The target was a retrotransposon gag domain-containing protein from Neoptera, possibly just one domain of it. Its site was a mostly helical surface where hydrophobic side chains lay among charged ones.

Target sequence: MEFKPPANLSLQGNLSENWRKFRQNFEIYLKASDKSTKDDETKIAIQLNIIGEDAVEVYNTFTLSETDMVSFPAVLKAFDDHCSPKKNIVFERFKFFSRVQQEGEGFDQFLTDIKKLSKSCEFGLLSDEMVRDRIVLGIYDKVMQERLLRVEDLDLAKAVNLCRAAEISNIKQTVTHSGRIVKLPNKFKDYFM

The starting design was a 63-residue minibinder with two helices: DDDELDKQIKSLKIFLKKYQKMFKKYEKSGDDDDEEKEAKKQLKEIIKDIQRLIKILERRKRQ

Computed backbone of the complex, before any changes:
Amino acid sequence: MEFKPPANLSLQGNLSENWRKFRQNFEIYLKASDKSTKDDETKIAIQLNIIGEDAVEVYNTFTLSETDMVSFPAVLKAFDDHCSPKKNIVFERFKFFSRVQQEGEGFDQFLTDIKKLSKSCEFGLLSDEMVRDRIVLGIYDKVMQERLLRVEDLDLAKAVNLCRAAEISNIKQTVTHSGRIVKLPNKFKDYFM
Amino acid sequence: DDDELDKQIKSLKIFLKKYQKMFKKYEKSGDDDDEEKEAKKQLKEIIKDIQRLIKILERRKRQ
Repeated sequence: MEFKPPANLSLQGNLSENWRKFRQNFEIYLKASDKSTKDDETKIAIQLNIIGEDAVEVYNTFTLSETDMVSFPAVLKAFDDHCSPKKNIVFERFKFFSRVQQEGEGFDQFLTDIKKLSKSCEFGLLSDEMVRDRIVLGIYDKVMQERLLRVEDLDLAKAVNLCRAAEISNIKQTVTHSGRIVKLPNKFKDYFM
Repeated sequence: DDDELDKQIKSLKIFLKKYQKMFKKYEKSGDDDDEEKEAKKQLKEIIKDIQRLIKILERRKRQ
């Protein structure tokens, strides 16, 4: 009778819990299929075959010594360390780098969410630069994006101020008595001239 | 759906290129205090994470 292998490791959701479940089920699978006593390289190969392609790409980023690369306990520890709550940084960084301003979303709501996401990313001294870059590459208003890209020595404070000012100028669409939308004058023309 | 994956991959590649250039600039600086050493380490890890994410997304696009 063939024993069912565990499902692939999901990198989505709670990585620490997903890894705990995968590891437990994989160790049960090895015992139930009479493979617990195989050499470590065989057990590593079985694990990588079952764990899924996304998790194999994670494995390929581990910096393991030649001795650790052929040690099943060392490979398990490397996944433990990567998937620990302290090491969920990759998932949090993915969420951060994927966040863009949606149509109709206010800039301050976008900025607040980016800052919230960045707190879990351990950017350290780079935090303001990362937030600035996420704003520039993620802002919905492409005219504003083009302007931000032209600013020399753009810092986070300037990026925020420019985006807020542009939003105020663009928010005011006046609906006339007849229901027509009237665009506001381009105040930026006066400001830069 | 495939358009969304392409947009994500393109965006990550723009970040990757920028941060690789920033990291090379840090390598040329020979006088690092403890905070600059930590920033370099964090930047190297961020670059690796972006590279990993690009590979994951490119693989999903093929499926």

All structures and binding effects here were computed from models, not measured. Each design was made from the best one so far, the parent, and compared with it. Mutations always refer to the binder.

## Design 1: A39Q

Ala39, in helix 2, only grazed the target's Leu125 and Leu126. Against the parent, the A39Q variant tied on predicted affinity. The glutamine packed against Leu125, apparently to little benefit, and alanine stayed.

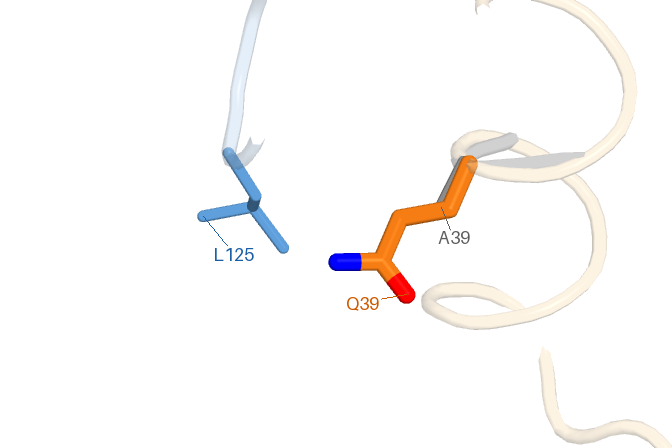
A39Q near the target's Leu125, with the old side chain gray, the new one orange and target residues blue. Only one of the repeated predictions is pictured each time, with dashes for its possible hydrogen bonds; the text counts only contacts that most of the models share.

## Design 2: Y19K

Tyr19, in helix 1, packed against the target's Phe97 and Met130 and hydrogen-bonded to Asp133. The models suggested that Y19K left affinity lower. No reliable pose emerged, but a flexible, charged lysine was probably a poor substitute for a ring beside hydrophobic residues. Tyrosine was retained.

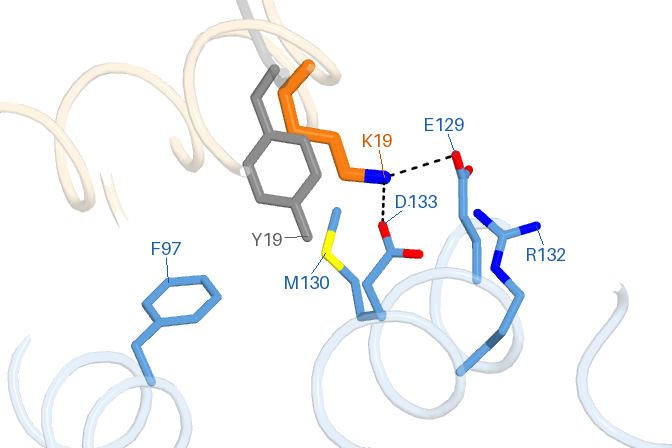
Y19K with the target's Phe97, Met130 and Asp133.

## Design 3: S11D

Ser11, in helix 1, made only glancing contact with the target's Arg134. S11D was predicted to leave the binder holding the target more tightly. The aspartate formed a salt bridge with Arg134, likely exploiting a charge that neutral serine had left largely unused. This became the parent.

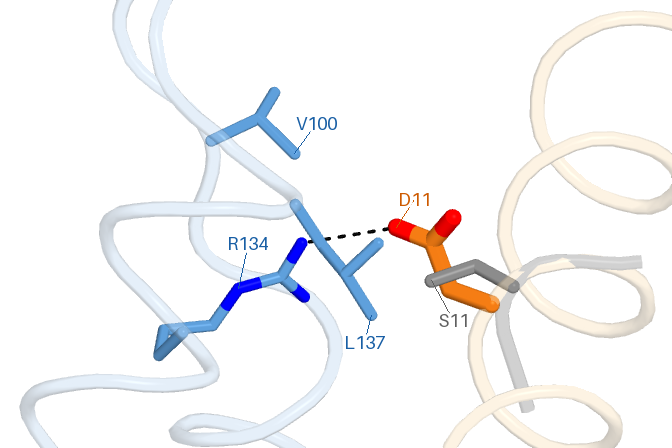
S11D with the target's Val100, Arg134 and Leu137.

## Design 4: E45Q

Glu45, in helix 2, lay just within reach of the target's Arg93. Versus the parent, E45Q was expected to bind about equally well. Glutamine made the same marginal contact, so the charge seemed to contribute little. The mutation was not kept.

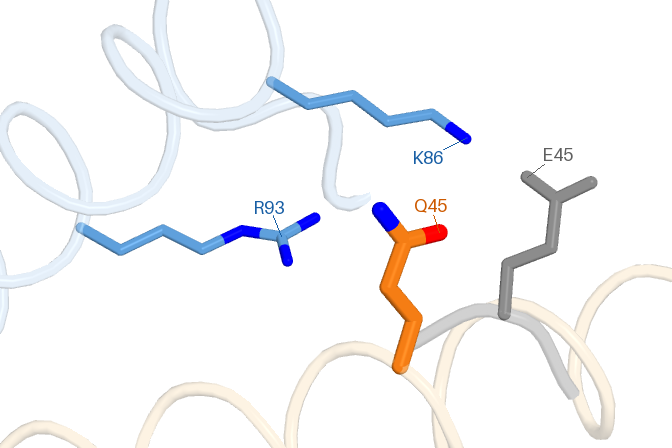
E45Q near the target's Lys86 and Arg93.

## Design 5: Q42M+L57Y

In helix 2, Gln42 hydrogen-bonded to the backbone of the target's Leu125, and Leu57 rested against the target's Phe94. The Q42M+L57Y variant lost heavily to the parent on computed affinity and was dropped. Its pose was uncertain. Methionine could not have made the same hydrogen bond, and tyrosine may have fitted poorly beside Phe94, but the two effects could not be separated.

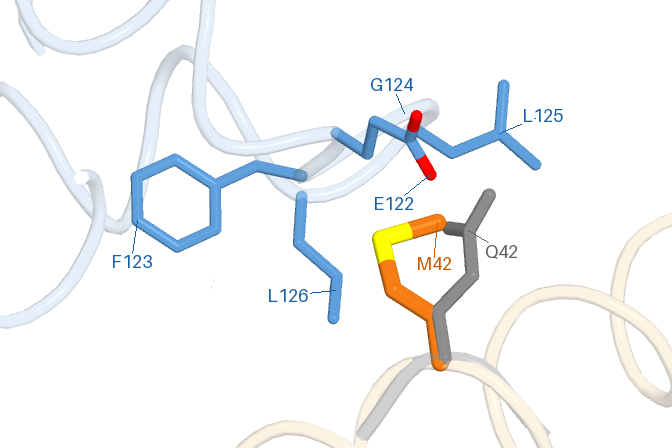
Q42M, laid onto the parent's pose, with the target's Glu122 through Leu126.

## Design 6: Y19Q+L57K

This pair replaced Tyr19, which touched the target's Phe97, Met130 and Asp133, and Leu57, which touched its Phe94. It appeared from the models that Y19Q+L57K left affinity much lower, and the parent stood. The binder could not be placed with confidence. Both mutations put polar side chains where hydrophobic packing had been, so either could have been responsible.

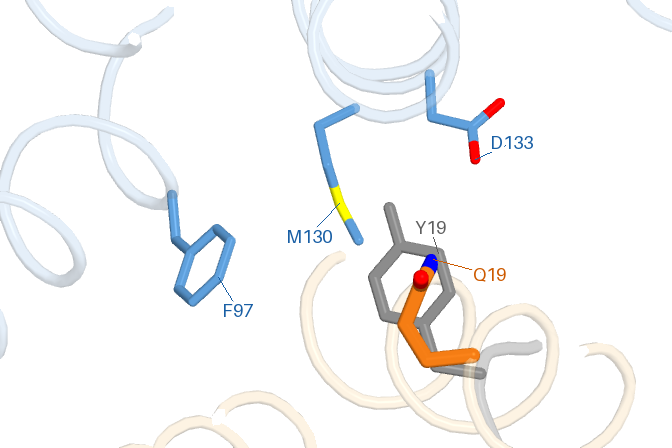
Y19Q with the target's Phe97, Met130 and Asp133.

## Design 7: I46L+L57F

Ile46, in helix 2, packed against the target's Phe123 and Met130, while Leu57 met its Phe94. By prediction, I46L+L57F left the binder gripping the target far less tightly, and it was set aside. There was no dependable pose to inspect. Both replacements were hydrophobic, which suggested that shape mattered at one or both positions.

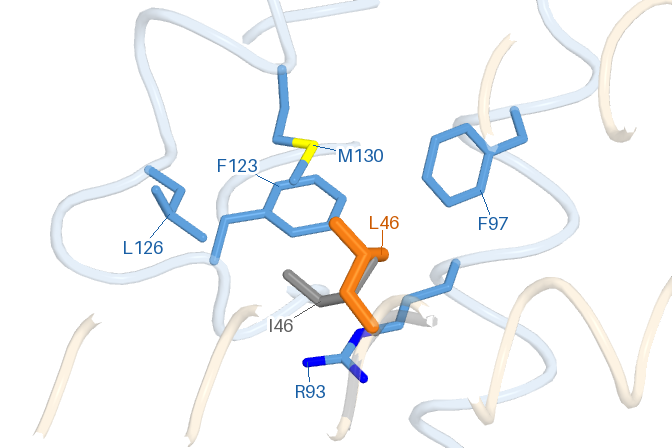
I46L, laid onto the parent's pose, with the target's Phe97, Phe123 and Met130.

## Design 8: L53F

Leu53, in helix 2, sat against the target's Val90 and Phe94. Compared with the parent, L53F was predicted to bind far better. The phenylalanine kept both contacts and also packed against the target's Arg93, its broad ring probably covering this patch more fully than leucine had.

Elsewhere, the binder's Ile46 gained packing with the target's Phe97, and its Asp49 traded packing on Arg93 for Val90. The binder's Gln8 lost contact with Phe94. This design became the parent.

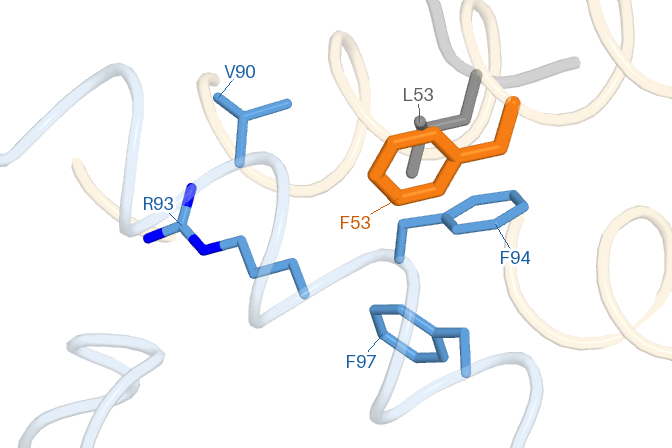
L53F with the target's Val90, Arg93, Phe94 and Phe97.

## Design 9: Y19H

Tyr19 still linked the target's Phe97 and Met130 with a hydrogen bond to Asp133. Against the parent, the Y19H variant lost by a wide margin on modelled affinity. Histidine kept only the Met130 contact, although the binder's Phe53 now reached Phe97. As with lysine, the likely problem was that the replacement could not offer both a large ring and a hydroxyl at its tip. Tyrosine stayed.

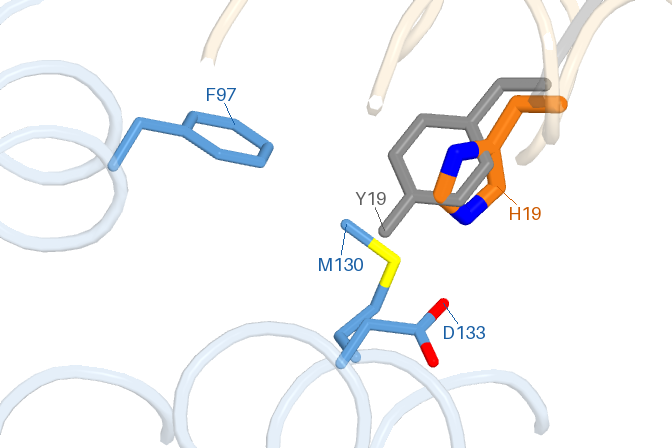
Y19H with the target's Phe97, Met130 and Asp133.

## Design 10: D11W

Asp11 paired with the target's Arg134 and packed against its Leu137. The calculations indicated that D11W left affinity far lower. Tryptophan still touched Leu137, but the salt bridge was gone, and extra hydrophobic surface apparently could not make up for it. Aspartate was retained.

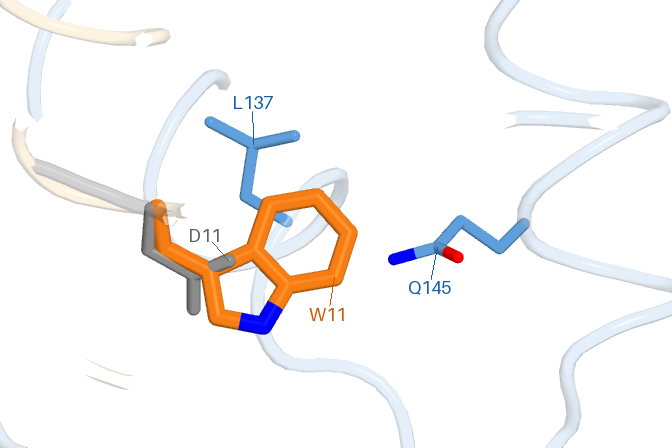
D11W with the target's Leu137 and Gln145.

## Design 11: F15W

Phe15, in helix 1, nestled among the target's Phe97, Asp133, Arg134 and Leu137. F15W was expected to leave the binder much more loosely bound, and it was not carried forward. Tryptophan kept those contacts and added the target's Phe96, while the binder's Phe53 picked up Phe97. However, the binder's Tyr19 and Ile46 both lost Phe97, and its Ile14 lost Leu137. The larger ring probably pushed its neighbors off their partners.

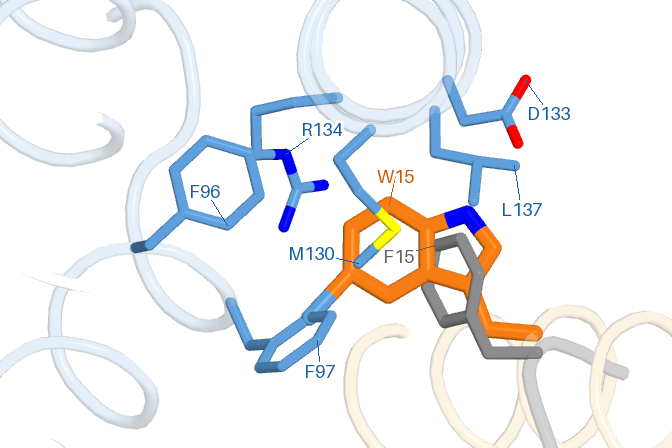
F15W with the target's Phe96, Phe97, Asp133, Arg134 and Leu137.

## Design 12: D11P

The mutation again fell on Asp11, with its salt bridge to the target's Arg134 and packing against Leu137. Versus the parent, D11P was computed to bind far worse. Like tryptophan, proline kept only the Leu137 contact, which pointed to the missing charge. Proline also lacks a backbone NH and may have strained helix 1. The parent was unchanged.

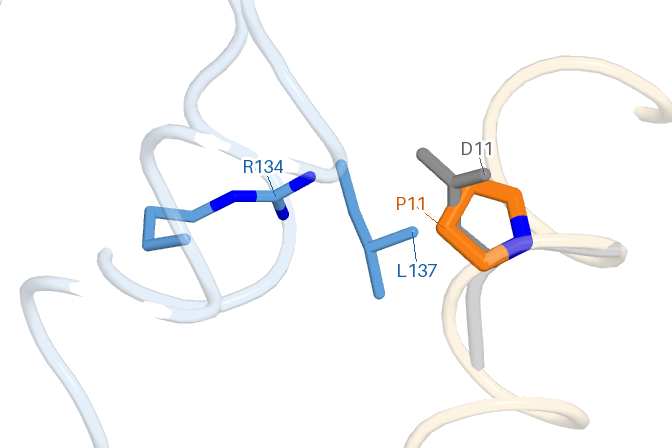
D11P with the target's Arg134 and Leu137.

## Design 13: Q42T+I46V

In this parent, Gln42 merely brushed the target loop from Glu122 to Leu125, and Ile46 packed against the target's Phe97, Phe123 and Met130. The Q42T+I46V variant beat the parent on predicted affinity and replaced it. Threonine packed against the target's Phe123 and Leu126, valine kept isoleucine's partners, and the binder's Glu45 formed a salt bridge with the target's Arg93. The shorter, beta-branched side chains may have let helix 2 settle more snugly, but neither mutation was tried alone.

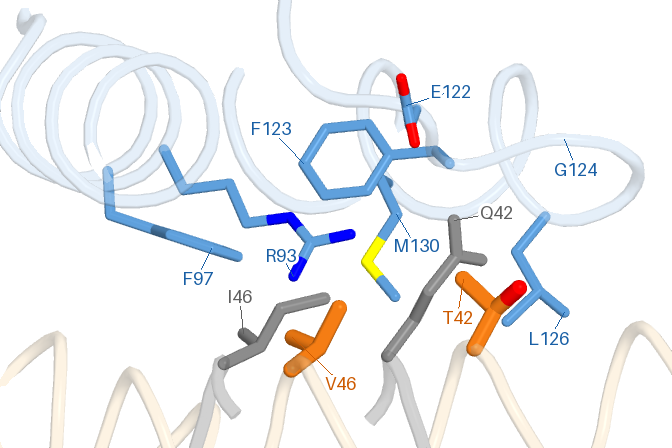
Q42T+I46V with the target's Arg93, Phe97, Phe123, Leu126 and Met130.

## Design 14: D3Q

Asp3, near the start of helix 1, had no lasting contact with the target. In the models, D3Q seemed to leave affinity where it was. Glutamine found no partner either, which probably explained the tie. The binder's Val46 picked up the target's Arg93 without evident benefit, and the mutation was not kept.

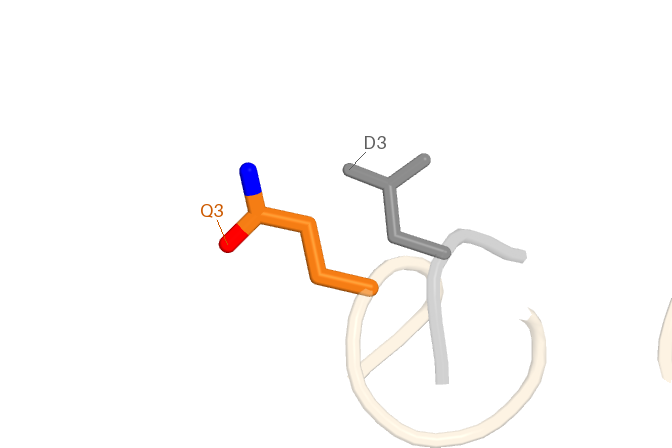
D3Q, with no target residue close enough to be drawn.

## Design 15: D1S+E45Q

Asp1, at the binder's N-terminus, had no steady partner, while Glu45 now formed a salt bridge with the target's Arg93. D1S+E45Q was predicted to leave the binder holding on about as tightly. Serine also lacked a partner, Gln45 only skimmed Arg93, and the binder's Val46 again packed against that arginine. The bridge seemed dispensable, perhaps because the binder's Asp49 could also pair with Arg93. The parent stood.

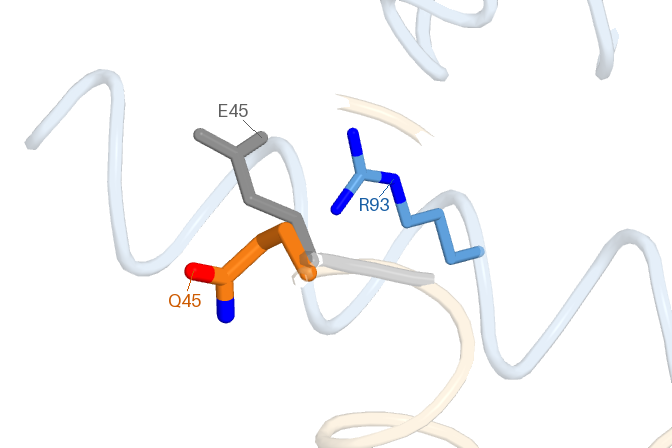
E45Q with the target's Arg93.

## Design 16: K44R

Lys44, in helix 2, did not consistently touch the target. Relative to the parent, K44R was expected to bind about equally well. Arginine preserved the charge and likewise stayed off the interface, so a tie made sense, even with the binder's Val46 once more meeting the target's Arg93. Lysine stayed.

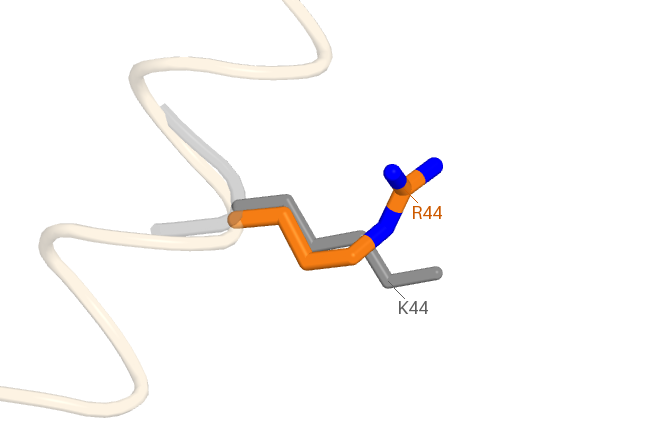
K44R, with no target residue near enough to appear.

## Design 17: K55R

Lys55, further along helix 2, also lacked a stable target contact. Against the parent, the K55R variant tied on computed affinity and was not adopted. Arginine found no partner. The binder's Ile14 and Lys18 packed against the target's Phe192, and its Lys21 hydrogen-bonded to the backbone of the target's Met193, but these distant changes had no clear link to the mutation.

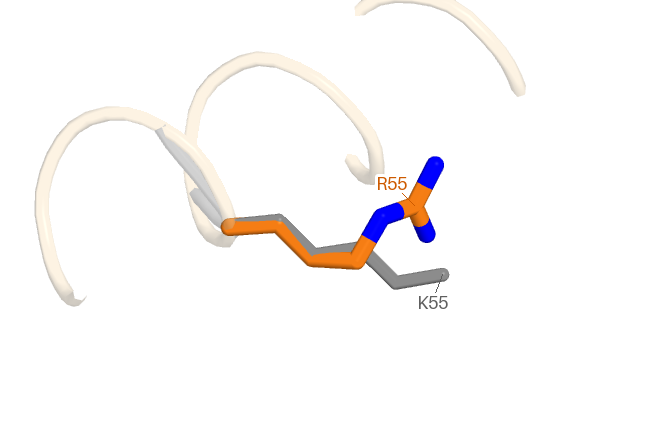
K55R, with no target residue in range to be shown.

## The best design and what the target wanted

The best was design 13, carrying S11D+Q42T+I46V+L53F. It had a confidently modelled interface and was predicted to bind far better than the start.

Final sequence: DDDELDKQIKDLKIFLKKYQKMFKKYEKSGDDDDEEKEAKKTLKEVIKDIQRFIKILERRKRQ

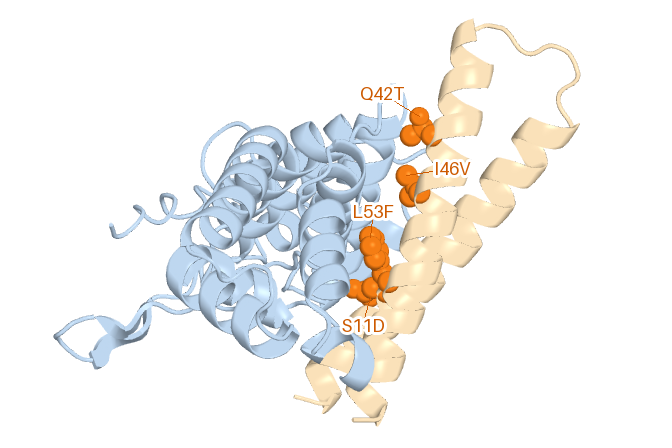
The final complex, with the target pale blue, the binder pale orange and the side chains that differ from the start as orange spheres.

On helix 1, the predictions favored aspartate at 11 for the target's Arg134, phenylalanine at 15 between its Phe97 and Leu137, and tyrosine at 19 to span its Phe97, Met130 and Asp133. On helix 2, they favored phenylalanine at 53 over the target's Val90, Arg93 and Phe94, and the compact pair of Thr42 and Val46 beside its Phe123. The binder's Leu12 and Ile50 also packed against Phe97, though neither was varied.

The mutations tried at binder positions 1, 3, 39, 44, 45 and 55 made little predicted difference. Leu57 looked safest left alone, although it was only ever changed alongside another residue. Above all, the predictions argued against giving up the acid at 11, enlarging the ring at 15 or replacing the tyrosine at 19.